Interviewer: One glutamate stands out on this target, a negative charge on a helix with mostly nonpolar neighbours. The target is a bacterial toxin of the RelE/ParE family, from a type II toxin-antitoxin system, and the binder is a nanobody. Here are the two chains, each numbered sequentially from its first residue.
Target sequence: MPIIYKIHLARNAERDIEYIFAYLMRERPSAAAKFIYKLEASPARLNYNPARFPKIRERTTRRHTYRRFLFLSYRLVYRIHRNKVLLLRVFHQAQLLRDLE
Starting nanobody: QVQLVESGGGLVQAGASLRLSCAASGSDLSIFLGTMGWYRQAPGKQRELVAAINNLNGKTNYADSVKGRFTISRDRAKNMVYLQMNSLKPEDTAVYYCNFYLNSYLGVENSWGQGTQVTVSS

Modelled complex:
Amino acid sequence: MPIIYKIHLARNAERDIEYIFAYLMRERPSAAAKFIYKLEASPARLNYNPARFPKIRERTTRRHTYRRFLFLSYRLVYRIHRNKVLLLRVFHQAQLLRDLE
Amino acid sequence: QVQLVESGGGLVQAGASLRLSCAASGSDLSIFLGTMGWYRQAPGKQRELVAAINNLNGKTNYADSVKGRFTISRDRAKNMVYLQMNSLKPEDTAVYYCNFYLNSYLGVENSWGQGTQVTVSS
């Protein structure tokens, strides 16, 4: 049976998005627009069967399962909790994962 | 679709102040990324932009007729946008509408509230 998940945006993900957008606006405004444009599509990809995307490779101290969705050069890190997908962080693919929650 | 509810309109004397509020509900990500603002429409006139704010970076834009008198602000934690209207003039009399705009991969969203009446008497 298909389950439709509600997408929730965590505070740290908000801060990541703010930082990336501000950086891109200074350097390449067209890339900033594309970042927002592609990022907005991620709820439509995660509200159904969100477990289909890979777990992160990094070891974490928390006992949660963390997964990632790739777009452009970024990772959107999330976890599933009941009927919600919690969007936790947005990292450039080369960044080390820190402070997921 | 993002849903918008305005409040704070009323009847005031020229020179007075009012504060309009707009509550947004729906997709947290859409609201976080979008632009919210206020438009107004007086009888017999076209709807015109009053003020807008980009929720992500806080950048604002104002109609010339309200600069220095009106201030738009946001509370991102509450998904609220406010319009502080000072030194009100009879010319400010209109129905004020909250607006949400987002252009994304999924298409363009351009959502409107029901409107709130502001009447400024001399």
What surrounds that glutamate, and how do we know?

Designer: It is Glu40. Close by are Ile36, Tyr37, Leu39, Ala41 and Pro43, with Leu9 and His8 on a strand, and a second helix carrying Glu14, Ile17, Glu18 and Phe21. In the starting template, binder residues Ser30, Leu33, Leu102 and Ser104 all touch Glu40. Nothing here is measured: the structures are computed, and the binding changes come from a model that scores predicted interfaces.

Interviewer: Take the first CDR loop, with aspartate 28 to tryptophan and phenylalanine 32 to methionine. Should I expect this mutant to leave predicted binding intact, or change it?

Designer: Change it, for the worse; predicted binding is plainly weaker, and the template stays. There, Asp28 hydrogen-bonds to target His8, while Phe32 packs against Leu9, Glu14, Ile17 and Glu18. Neither new side chain is placed reliably, so its contacts can't be read. Tryptophan has no negative charge to offer His8, which may hurt, but the pair can't be separated.

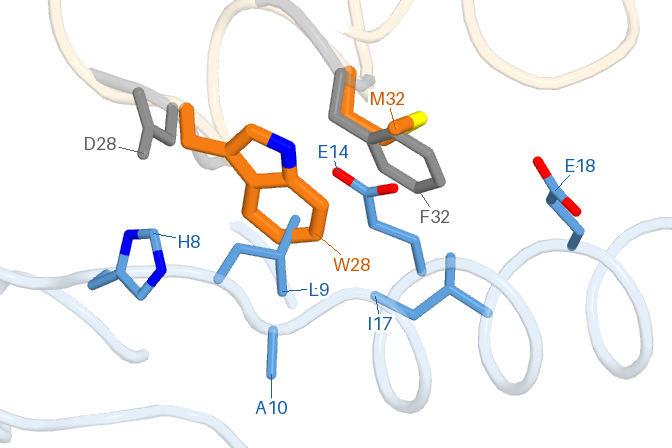
Close-up of aspartate 28 to tryptophan and phenylalanine 32 to methionine, laid onto the template's pose, with old side chains gray, new ones orange, and target residues including His8, Glu14 and Ile17 blue. The close-ups each come from a single predicted structure, whose polar contacts are dashed; the discussion ignores those that don't recur across predictions.

Interviewer: Now three substitutions: leucine 29 to glutamine in the first loop, with leucine 102 to serine and tyrosine 105 to threonine in the third. Is predicted binding tightened or loosened?

Designer: Loosened, by the look of the prediction, and plainly so. The template is unchanged. Its Leu29 packs on Leu9, Leu39 and Pro43, and its Leu102 on Glu40. Tyr105 packs on Tyr37 and Ala41 and shares a backbone-to-backbone hydrogen bond with Tyr37. The model gives no trustworthy position for the replacements. Perhaps polar glutamine suits the nonpolar patch around residue 29 poorly, though any of the three could be at fault.

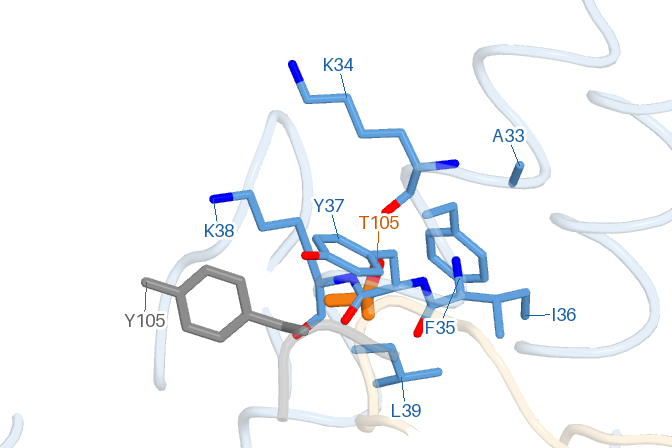
Close-up of tyrosine 105 to threonine, laid onto the template's pose, with target residues including Tyr37, Lys38 and Leu39.

Interviewer: Next, leucine 33 to tryptophan in the first loop, plus asparagine 103 to histidine and leucine 106 to phenylalanine in the third. Would you expect the predicted binding to go up or down?

Designer: Down, most likely; the predicted loss is plain, and the template holds. Leu33 packs on Ile36, Leu39 and Glu40, Asn103 only grazes Tyr37, and Leu106 rests on Ala44. None of the three newcomers settles into a dependable pose. Tryptophan is much larger than leucine and may not fit where Leu33 sits, but the blame can't be assigned.

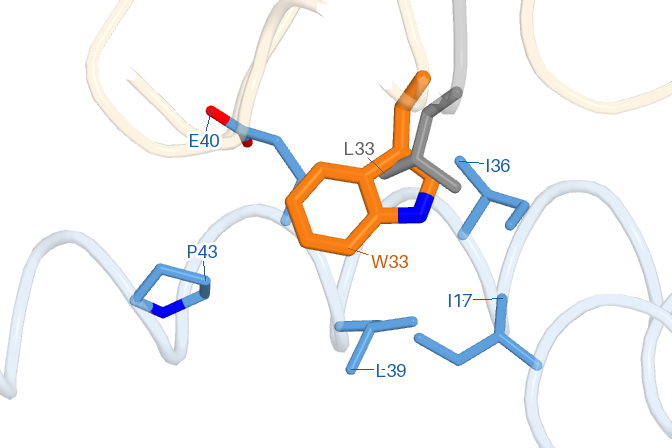
Close-up of leucine 33 to tryptophan, with target residues Ile17, Ile36, Leu39, Glu40 and Pro43.

Interviewer: Back to neighbours in the first loop: leucine 29 to tryptophan and serine 30 to glycine. Which direction does predicted binding move?

Designer: Downward, and by a large predicted margin, so the template remains. It has Leu29 against Leu9, Leu39 and Pro43, and Ser30 hydrogen-bonded to Glu40. What replaces those contacts is unclear, because the modelled positions are unreliable. Tryptophan keeps the nonpolar character at 29 but adds a lot of bulk, which may be too much. The glycine could also contribute.

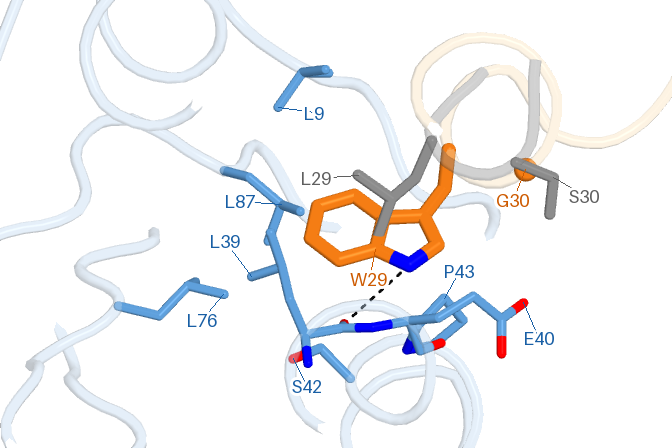
Close-up of leucine 29 to tryptophan and serine 30 to glycine, with target residues including Leu9, Leu39, Glu40 and Pro43.

Interviewer: Same two positions, different chemistry: leucine 29 to histidine and serine 30 to proline, together with tyrosine 105 to arginine in the third loop. Does this mutant leave predicted binding intact, or change it?

Designer: Change it, for the worse, with a large predicted loss. We keep the template, where Leu29 has its nonpolar patch, Ser30 its hydrogen bond to Glu40, and Tyr105 its contacts with Tyr37 and Ala41. No confident replacement contacts emerge. Histidine is more polar than leucine, a likely mismatch with Leu9, Leu39 and Pro43, but three changes at once leave the cause open.

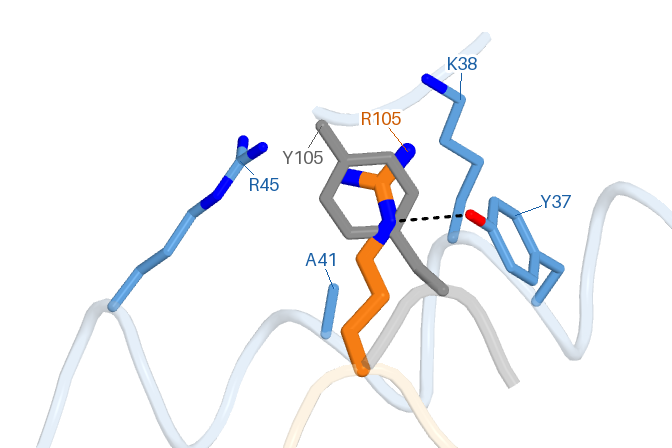
Close-up of tyrosine 105 to arginine, with target residues Tyr37, Lys38, Ala41 and Arg45.

Interviewer: Consider asparagine 57 to glycine in the second loop and leucine 102 to lysine in the third. Is predicted binding tightened or loosened?

Designer: Tightened, by the look of the prediction, and plainly. Leu102 packs on Glu40; Lys102 still does and adds a salt bridge, a sensible pairing of opposite charges. Asn57 packs on Phe21, whereas Gly57 merely brushes Glu18. Elsewhere, Asp28 now packs on His8 and Leu9 and hydrogen-bonds to the backbone of Leu9, while Arg76, in the framework, loses its salt bridge with Glu18 and Ser104 stops packing on Glu40. The pair shares the credit. Both substitutions carry forward in the new template.

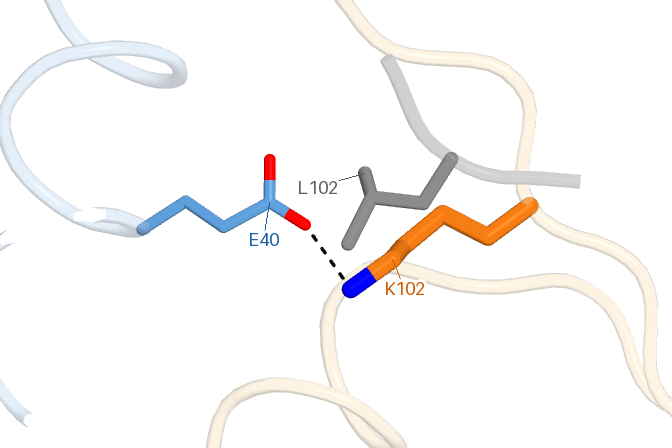
Close-up of leucine 102 to lysine, with target residue Glu40.

Interviewer: On that template, try aspartate 28 to serine and phenylalanine 32 to arginine in the first loop, with leucine 106 to aspartate in the third. Would you expect predicted binding to rise or fall?

Designer: Fall, most likely, and by a large predicted amount; the template is kept. Asp28 is engaged with His8 and Leu9, Phe32 covers Leu9, Glu14, Ile17 and Glu18, and Leu106 only skims Glu40. The new side chains have no dependable placement. An aspartate at 106 brings a negative charge towards negative Glu40, a plausible penalty, yet the other two changes may matter as much.

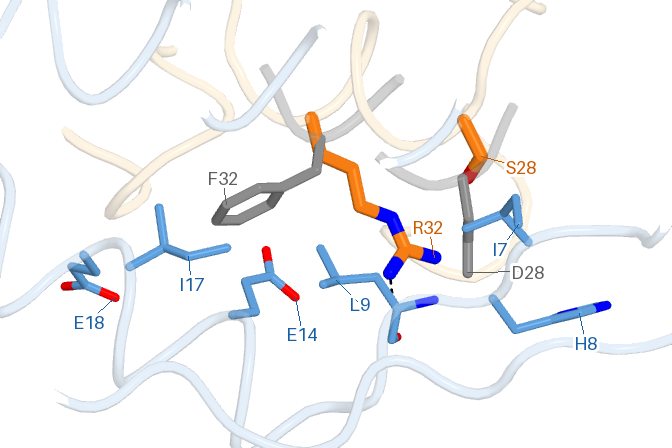
Close-up of phenylalanine 32 to arginine and aspartate 28 to serine, with target residues including His8, Leu9, Glu14 and Glu18.

Interviewer: A single substitution now, glycine 57 to phenylalanine in the second loop. Which way does predicted binding go?

Designer: Down, by a large predicted amount, and the template stands. Gly57 does little more than touch Glu18, so few direct contacts are at stake. The model isn't sure where the phenylalanine goes. Its large ring may simply be too bulky here. Since nothing else changes, the predicted loss belongs to this substitution.

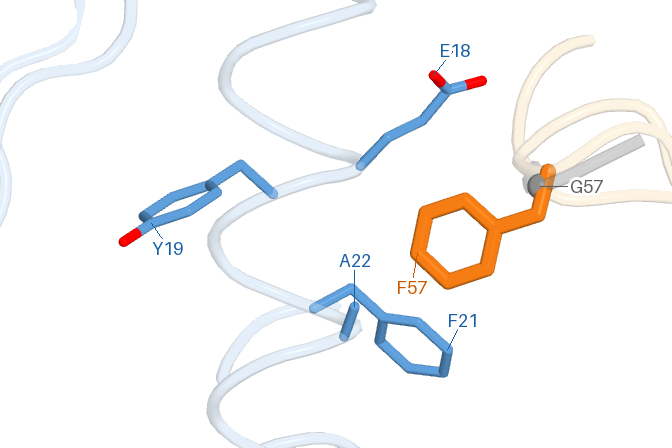
Close-up of glycine 57 to phenylalanine, laid onto the template's pose, with target residues Glu18, Tyr19, Phe21 and Ala22.

Interviewer: What about its neighbour, leucine 56 to proline, combined with tyrosine 105 to arginine in the third loop? Is predicted binding intact, or changed?

Designer: Changed, for the worse, and the predicted drop is large. The template, with Leu56 packed on Glu18 and Phe21 and Tyr105 on Tyr37, remains in place. Neither replacement can be located with confidence. Proline is rigid and may disturb the loop that presents residue 56, but the arginine comes with it, so the two effects stay tangled.

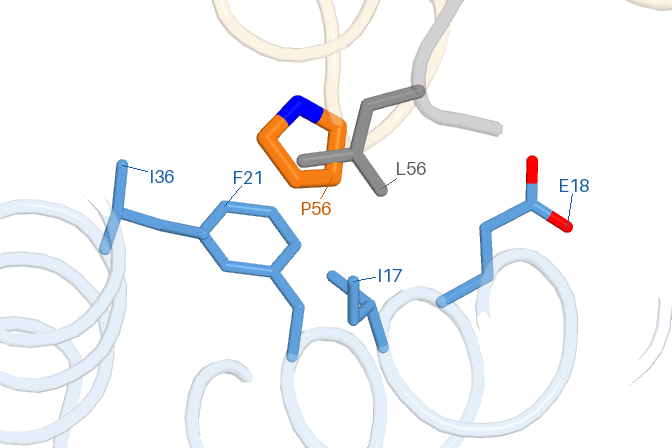
Close-up of leucine 56 to proline, with target residues Ile17, Glu18, Phe21 and Ile36.

Interviewer: Then aspartate 28 to glutamate in the first loop, with serine 104 to glycine and glutamate 109 to valine in the third. Is the predicted binding tighter or looser?

Designer: Tighter, by the look of the prediction, and plainly so. Glu28 keeps the negative charge, the hydrogen bond and packing to His8, and the hydrogen bond to the backbone of Leu9, though not the packing on Leu9. Ser104 gives up a hydrogen bond to Glu40, and Gly104 just grazes Tyr37 and Glu40. Residue 109 has no steady target contact either way. Elsewhere, Arg76 regains its salt bridge with Glu18 but no longer packs on Glu14, and the backbone of Tyr105 now hydrogen-bonds to Glu40. Which change helps is unresolved; all three enter the new template.

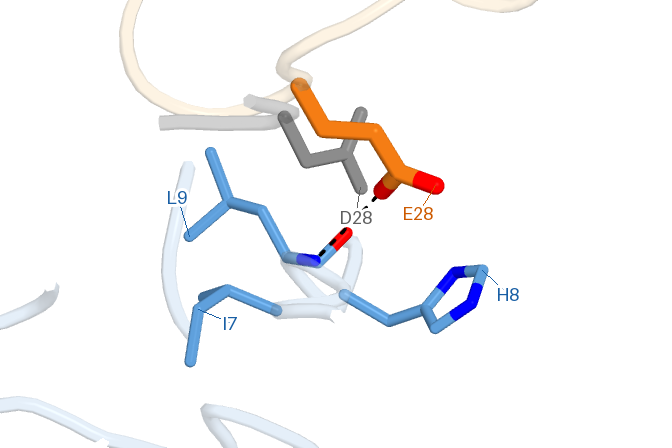
Close-up of aspartate 28 to glutamate, with target residues Ile7, His8 and Leu9.

Interviewer: Tyrosine 105 to phenylalanine, by itself, in the third loop. Is the predicted effect on binding a gain or a loss?

Designer: A loss, most likely, and a large predicted one, so the template is retained. Tyr105 packs on Tyr37, Glu40 and Ala41, and its backbone hydrogen-bonds to Glu40. Phenylalanine keeps the aromatic ring but lacks the hydroxyl, which suggests that the polar group matters. The listed contacts don't show how, and the mutant's own pose is uncertain.

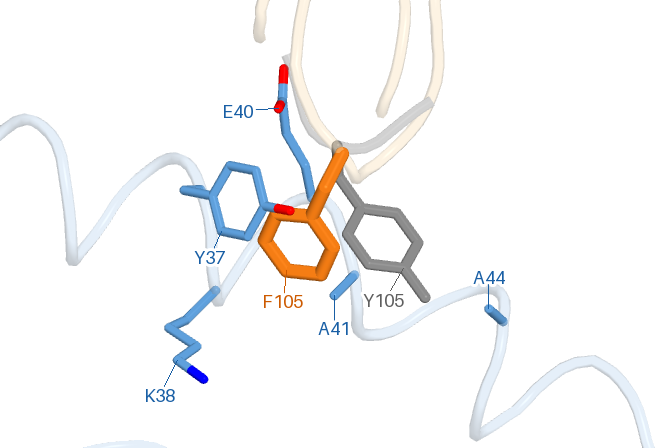
Close-up of tyrosine 105 to phenylalanine, laid onto the template's pose, with target residues including Tyr37, Glu40 and Ala41.

Interviewer: And tyrosine 105 to valine, also alone? Which direction does predicted binding take?

Designer: Downward again, a plain predicted loss, and the template is unchanged. Here Val105 keeps every listed contact: packing on Tyr37, Glu40 and Ala41, plus the backbone hydrogen bond to Glu40. Valine is smaller and has neither ring nor hydroxyl, which may be the cost. The contacts don't explain why it fares less badly than phenylalanine.

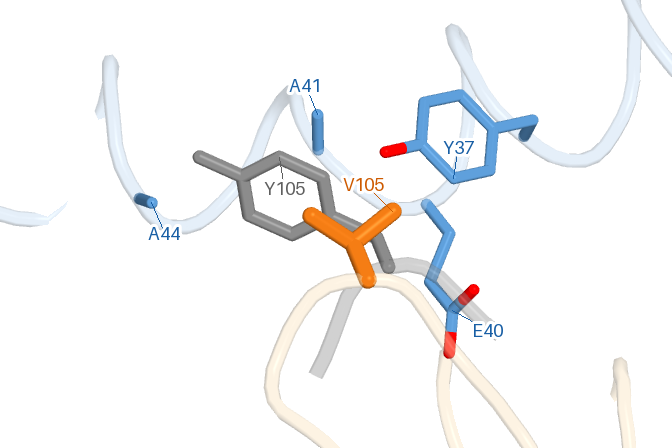
Close-up of tyrosine 105 to valine, with target residues Tyr37, Glu40, Ala41 and Ala44.

Interviewer: Leucine 29 to proline in the first loop and glycine 104 to aspartate in the third: does predicted binding hold, or shift?

Designer: It shifts for the worse, with a large predicted loss; the template stays. Leu29 still packs on Leu9, Leu39 and Pro43, and Gly104 lightly touches Tyr37 and Glu40. The replacements' positions are too uncertain to interpret. Aspartate 104 would add a negative charge near Glu40, which probably doesn't help, but losing Leu29 could be just as costly.

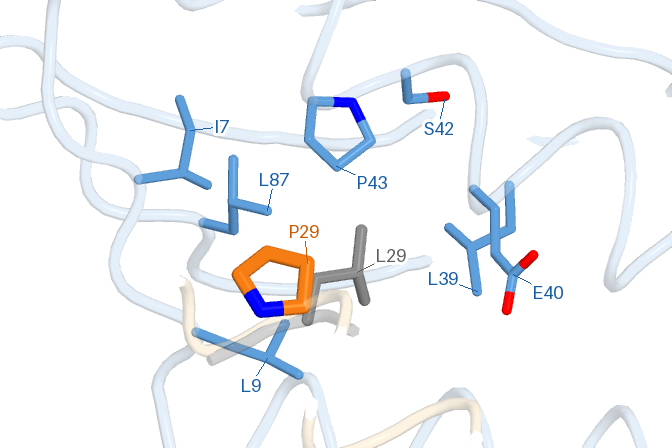
Close-up of leucine 29 to proline, with target residues including Leu9, Leu39, Glu40 and Pro43.

Interviewer: Serine 30 to leucine, alone, in the first loop. Is predicted binding tightened or loosened?

Designer: Tightened, by the look of the prediction, and by a large margin. In the current template Ser30 has no steady target contact, and Leu30 gains only a light touch on Glu40, while Arg76 loses its salt bridge with Glu18. Those contacts don't account for so large a gain. Leucine's nonpolar bulk may suit the surroundings better than serine. This substitution joins the template.

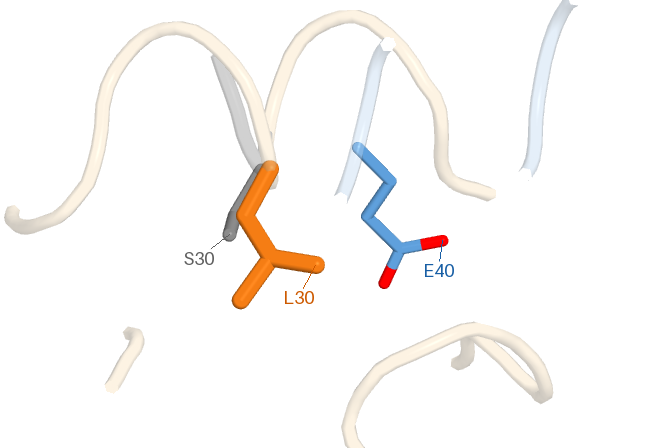
Close-up of serine 30 to leucine, with target residue Glu40.

Interviewer: With that in place, tyrosine 105 to arginine on its own. Does the prediction go up or down?

Designer: Down, most likely, by a plain predicted margin, so Tyr105 remains. Arg105 retains the packing on Tyr37, Glu40 and Ala41 and the backbone hydrogen bond to Glu40. However, it sits close to Lys38, and two positive charges should repel. Leu33 and Lys102 also stop packing on Glu40.

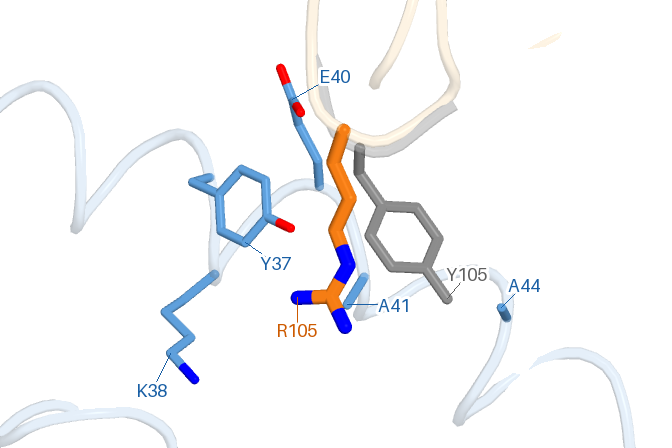
Close-up of tyrosine 105 to arginine, with target residues including Tyr37, Lys38, Glu40 and Ala41.

Interviewer: Leucine 30 to isoleucine in the first loop, plus leucine 106 to glutamate in the third. Where does predicted binding move?

Designer: Downward, a plain predicted loss, and the template holds. Ile30 actually packs on Glu40, where Leu30 only brushes it, and Glu106 keeps the slight touch on Glu40 that Leu106 has. More contact at 30 doesn't rescue the mutant. Placing a negative glutamate beside Glu40 is a likely cost, though the isoleucine isn't cleared.

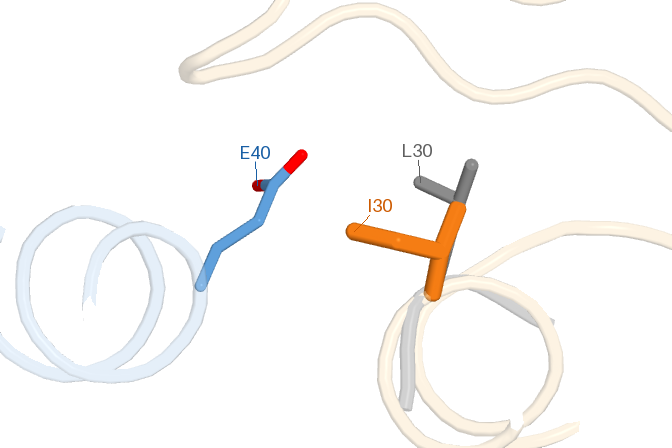
Close-up of leucine 30 to isoleucine, with target residue Glu40.

Interviewer: Glutamate 28 to arginine, alone, in the first loop. Is predicted binding intact, or changed?

Designer: Changed, for the worse, and by a large predicted amount; Glu28 stays in the template. Arg28 forms a salt bridge with Glu14, but loses the hydrogen bonds to His8 and the backbone of Leu9, along with the packing on His8. Arg76 gives up its own salt bridge with Glu14, and Leu29 its packing on Leu39, while Tyr105 gains packing on Ala44. Reversing the charge next to His8 probably costs more than the new bridge returns.

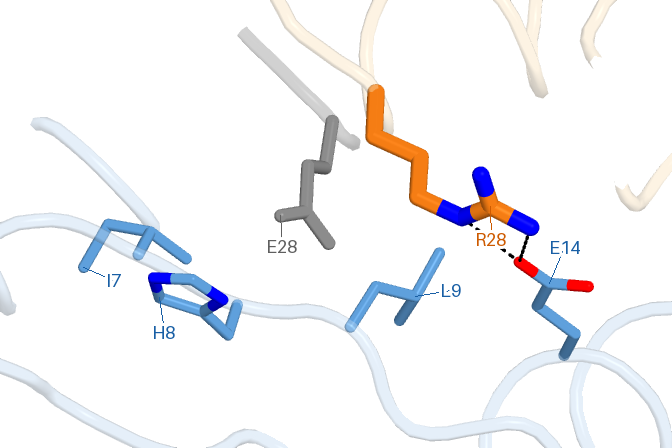
Close-up of glutamate 28 to arginine, with target residues Ile7, His8, Leu9 and Glu14.

Interviewer: Leucine 33 to asparagine in the first loop, with lysine 102 to arginine in the third. Is predicted binding tighter or looser?

Designer: Looser, by the look of the prediction, and by a lot. The template keeps both its residues. Asn33 still packs on Ile36 and hydrogen-bonds to Glu40, where Leu33 packs on both. Arg102 keeps Lys102's salt bridge with Glu40 but not its packing. The whole pose also shifts, so the comparison is loose. Polar asparagine may suit this mostly nonpolar spot less well than leucine, but the two changes can't be split.

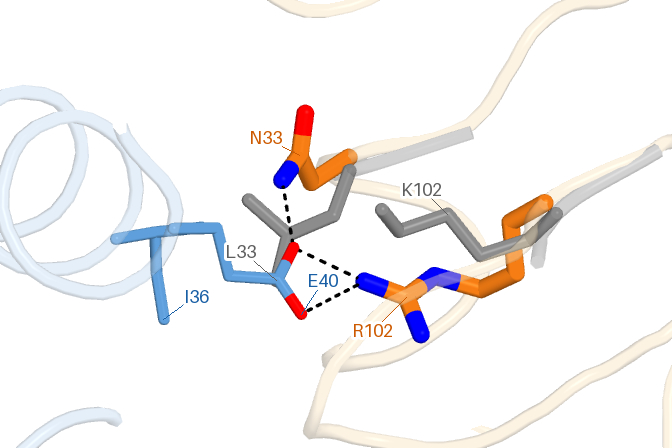
Close-up of leucine 33 to asparagine and lysine 102 to arginine, with the old binder laid onto the new pose and target residues Ile36 and Glu40.

Interviewer: So which design comes out on top?

Designer: The template that includes leucine 30. It differs from the start by glutamate 28, leucine 30, glycine 57, lysine 102, glycine 104 and valine 109, and its predicted binding is far stronger than the starting design's.
Best design: QVQLVESGGGLVQAGASLRLSCAASGSELLIFLGTMGWYRQAPGKQRELVAAINNLGGKTNYADSVKGRFTISRDRAKNMVYLQMNSLKPEDTAVYYCNFYKNGYLGVVNSWGQGTQVTVSS

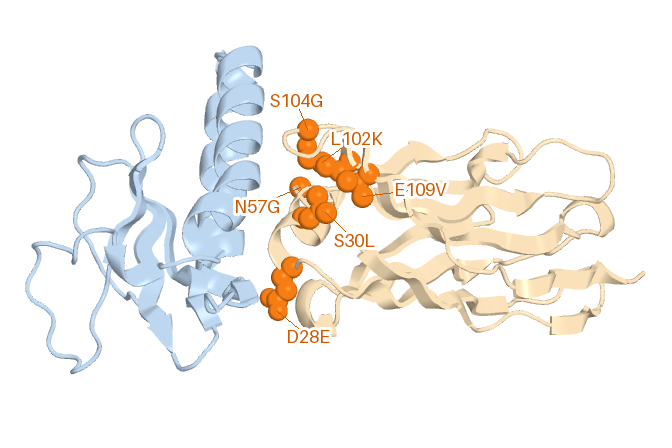
The whole complex, target pale blue and binder pale orange, with the side chains that differ from the start as orange spheres.

Interviewer: What does this target want from a binder?

Designer: The predictions favor an acid at 28, facing His8 and Leu9. Arginine there fares badly alone; tryptophan and serine do so only in company. At 29 they favor leucine on Leu9, Leu39 and Pro43: glutamine, tryptophan, histidine and proline all accompany predicted losses, though never alone. Leucine at 30 is the clearest single predicted gain. Phenylalanine 32, leucine 33 and leucine 56 supply nonpolar contact, and every mutant that replaces one of them is predicted to lose, always with other changes present.

For Glu40, lysine 102 offers a matching charge, though its predicted gain is shared with glycine 57. Avoid adding acids nearby: aspartate at 104 and aspartate or glutamate at 106 all appear in combinations with predicted losses. Keep 57 small, since phenylalanine there is costly by itself in the model. Above all, keep tyrosine 105: phenylalanine, valine and arginine each weaken predicted binding on their own, even when the contacts survive. That is the caution to remember: a longer contact list doesn't guarantee a better prediction, and whether any of these designs truly binds is unknown.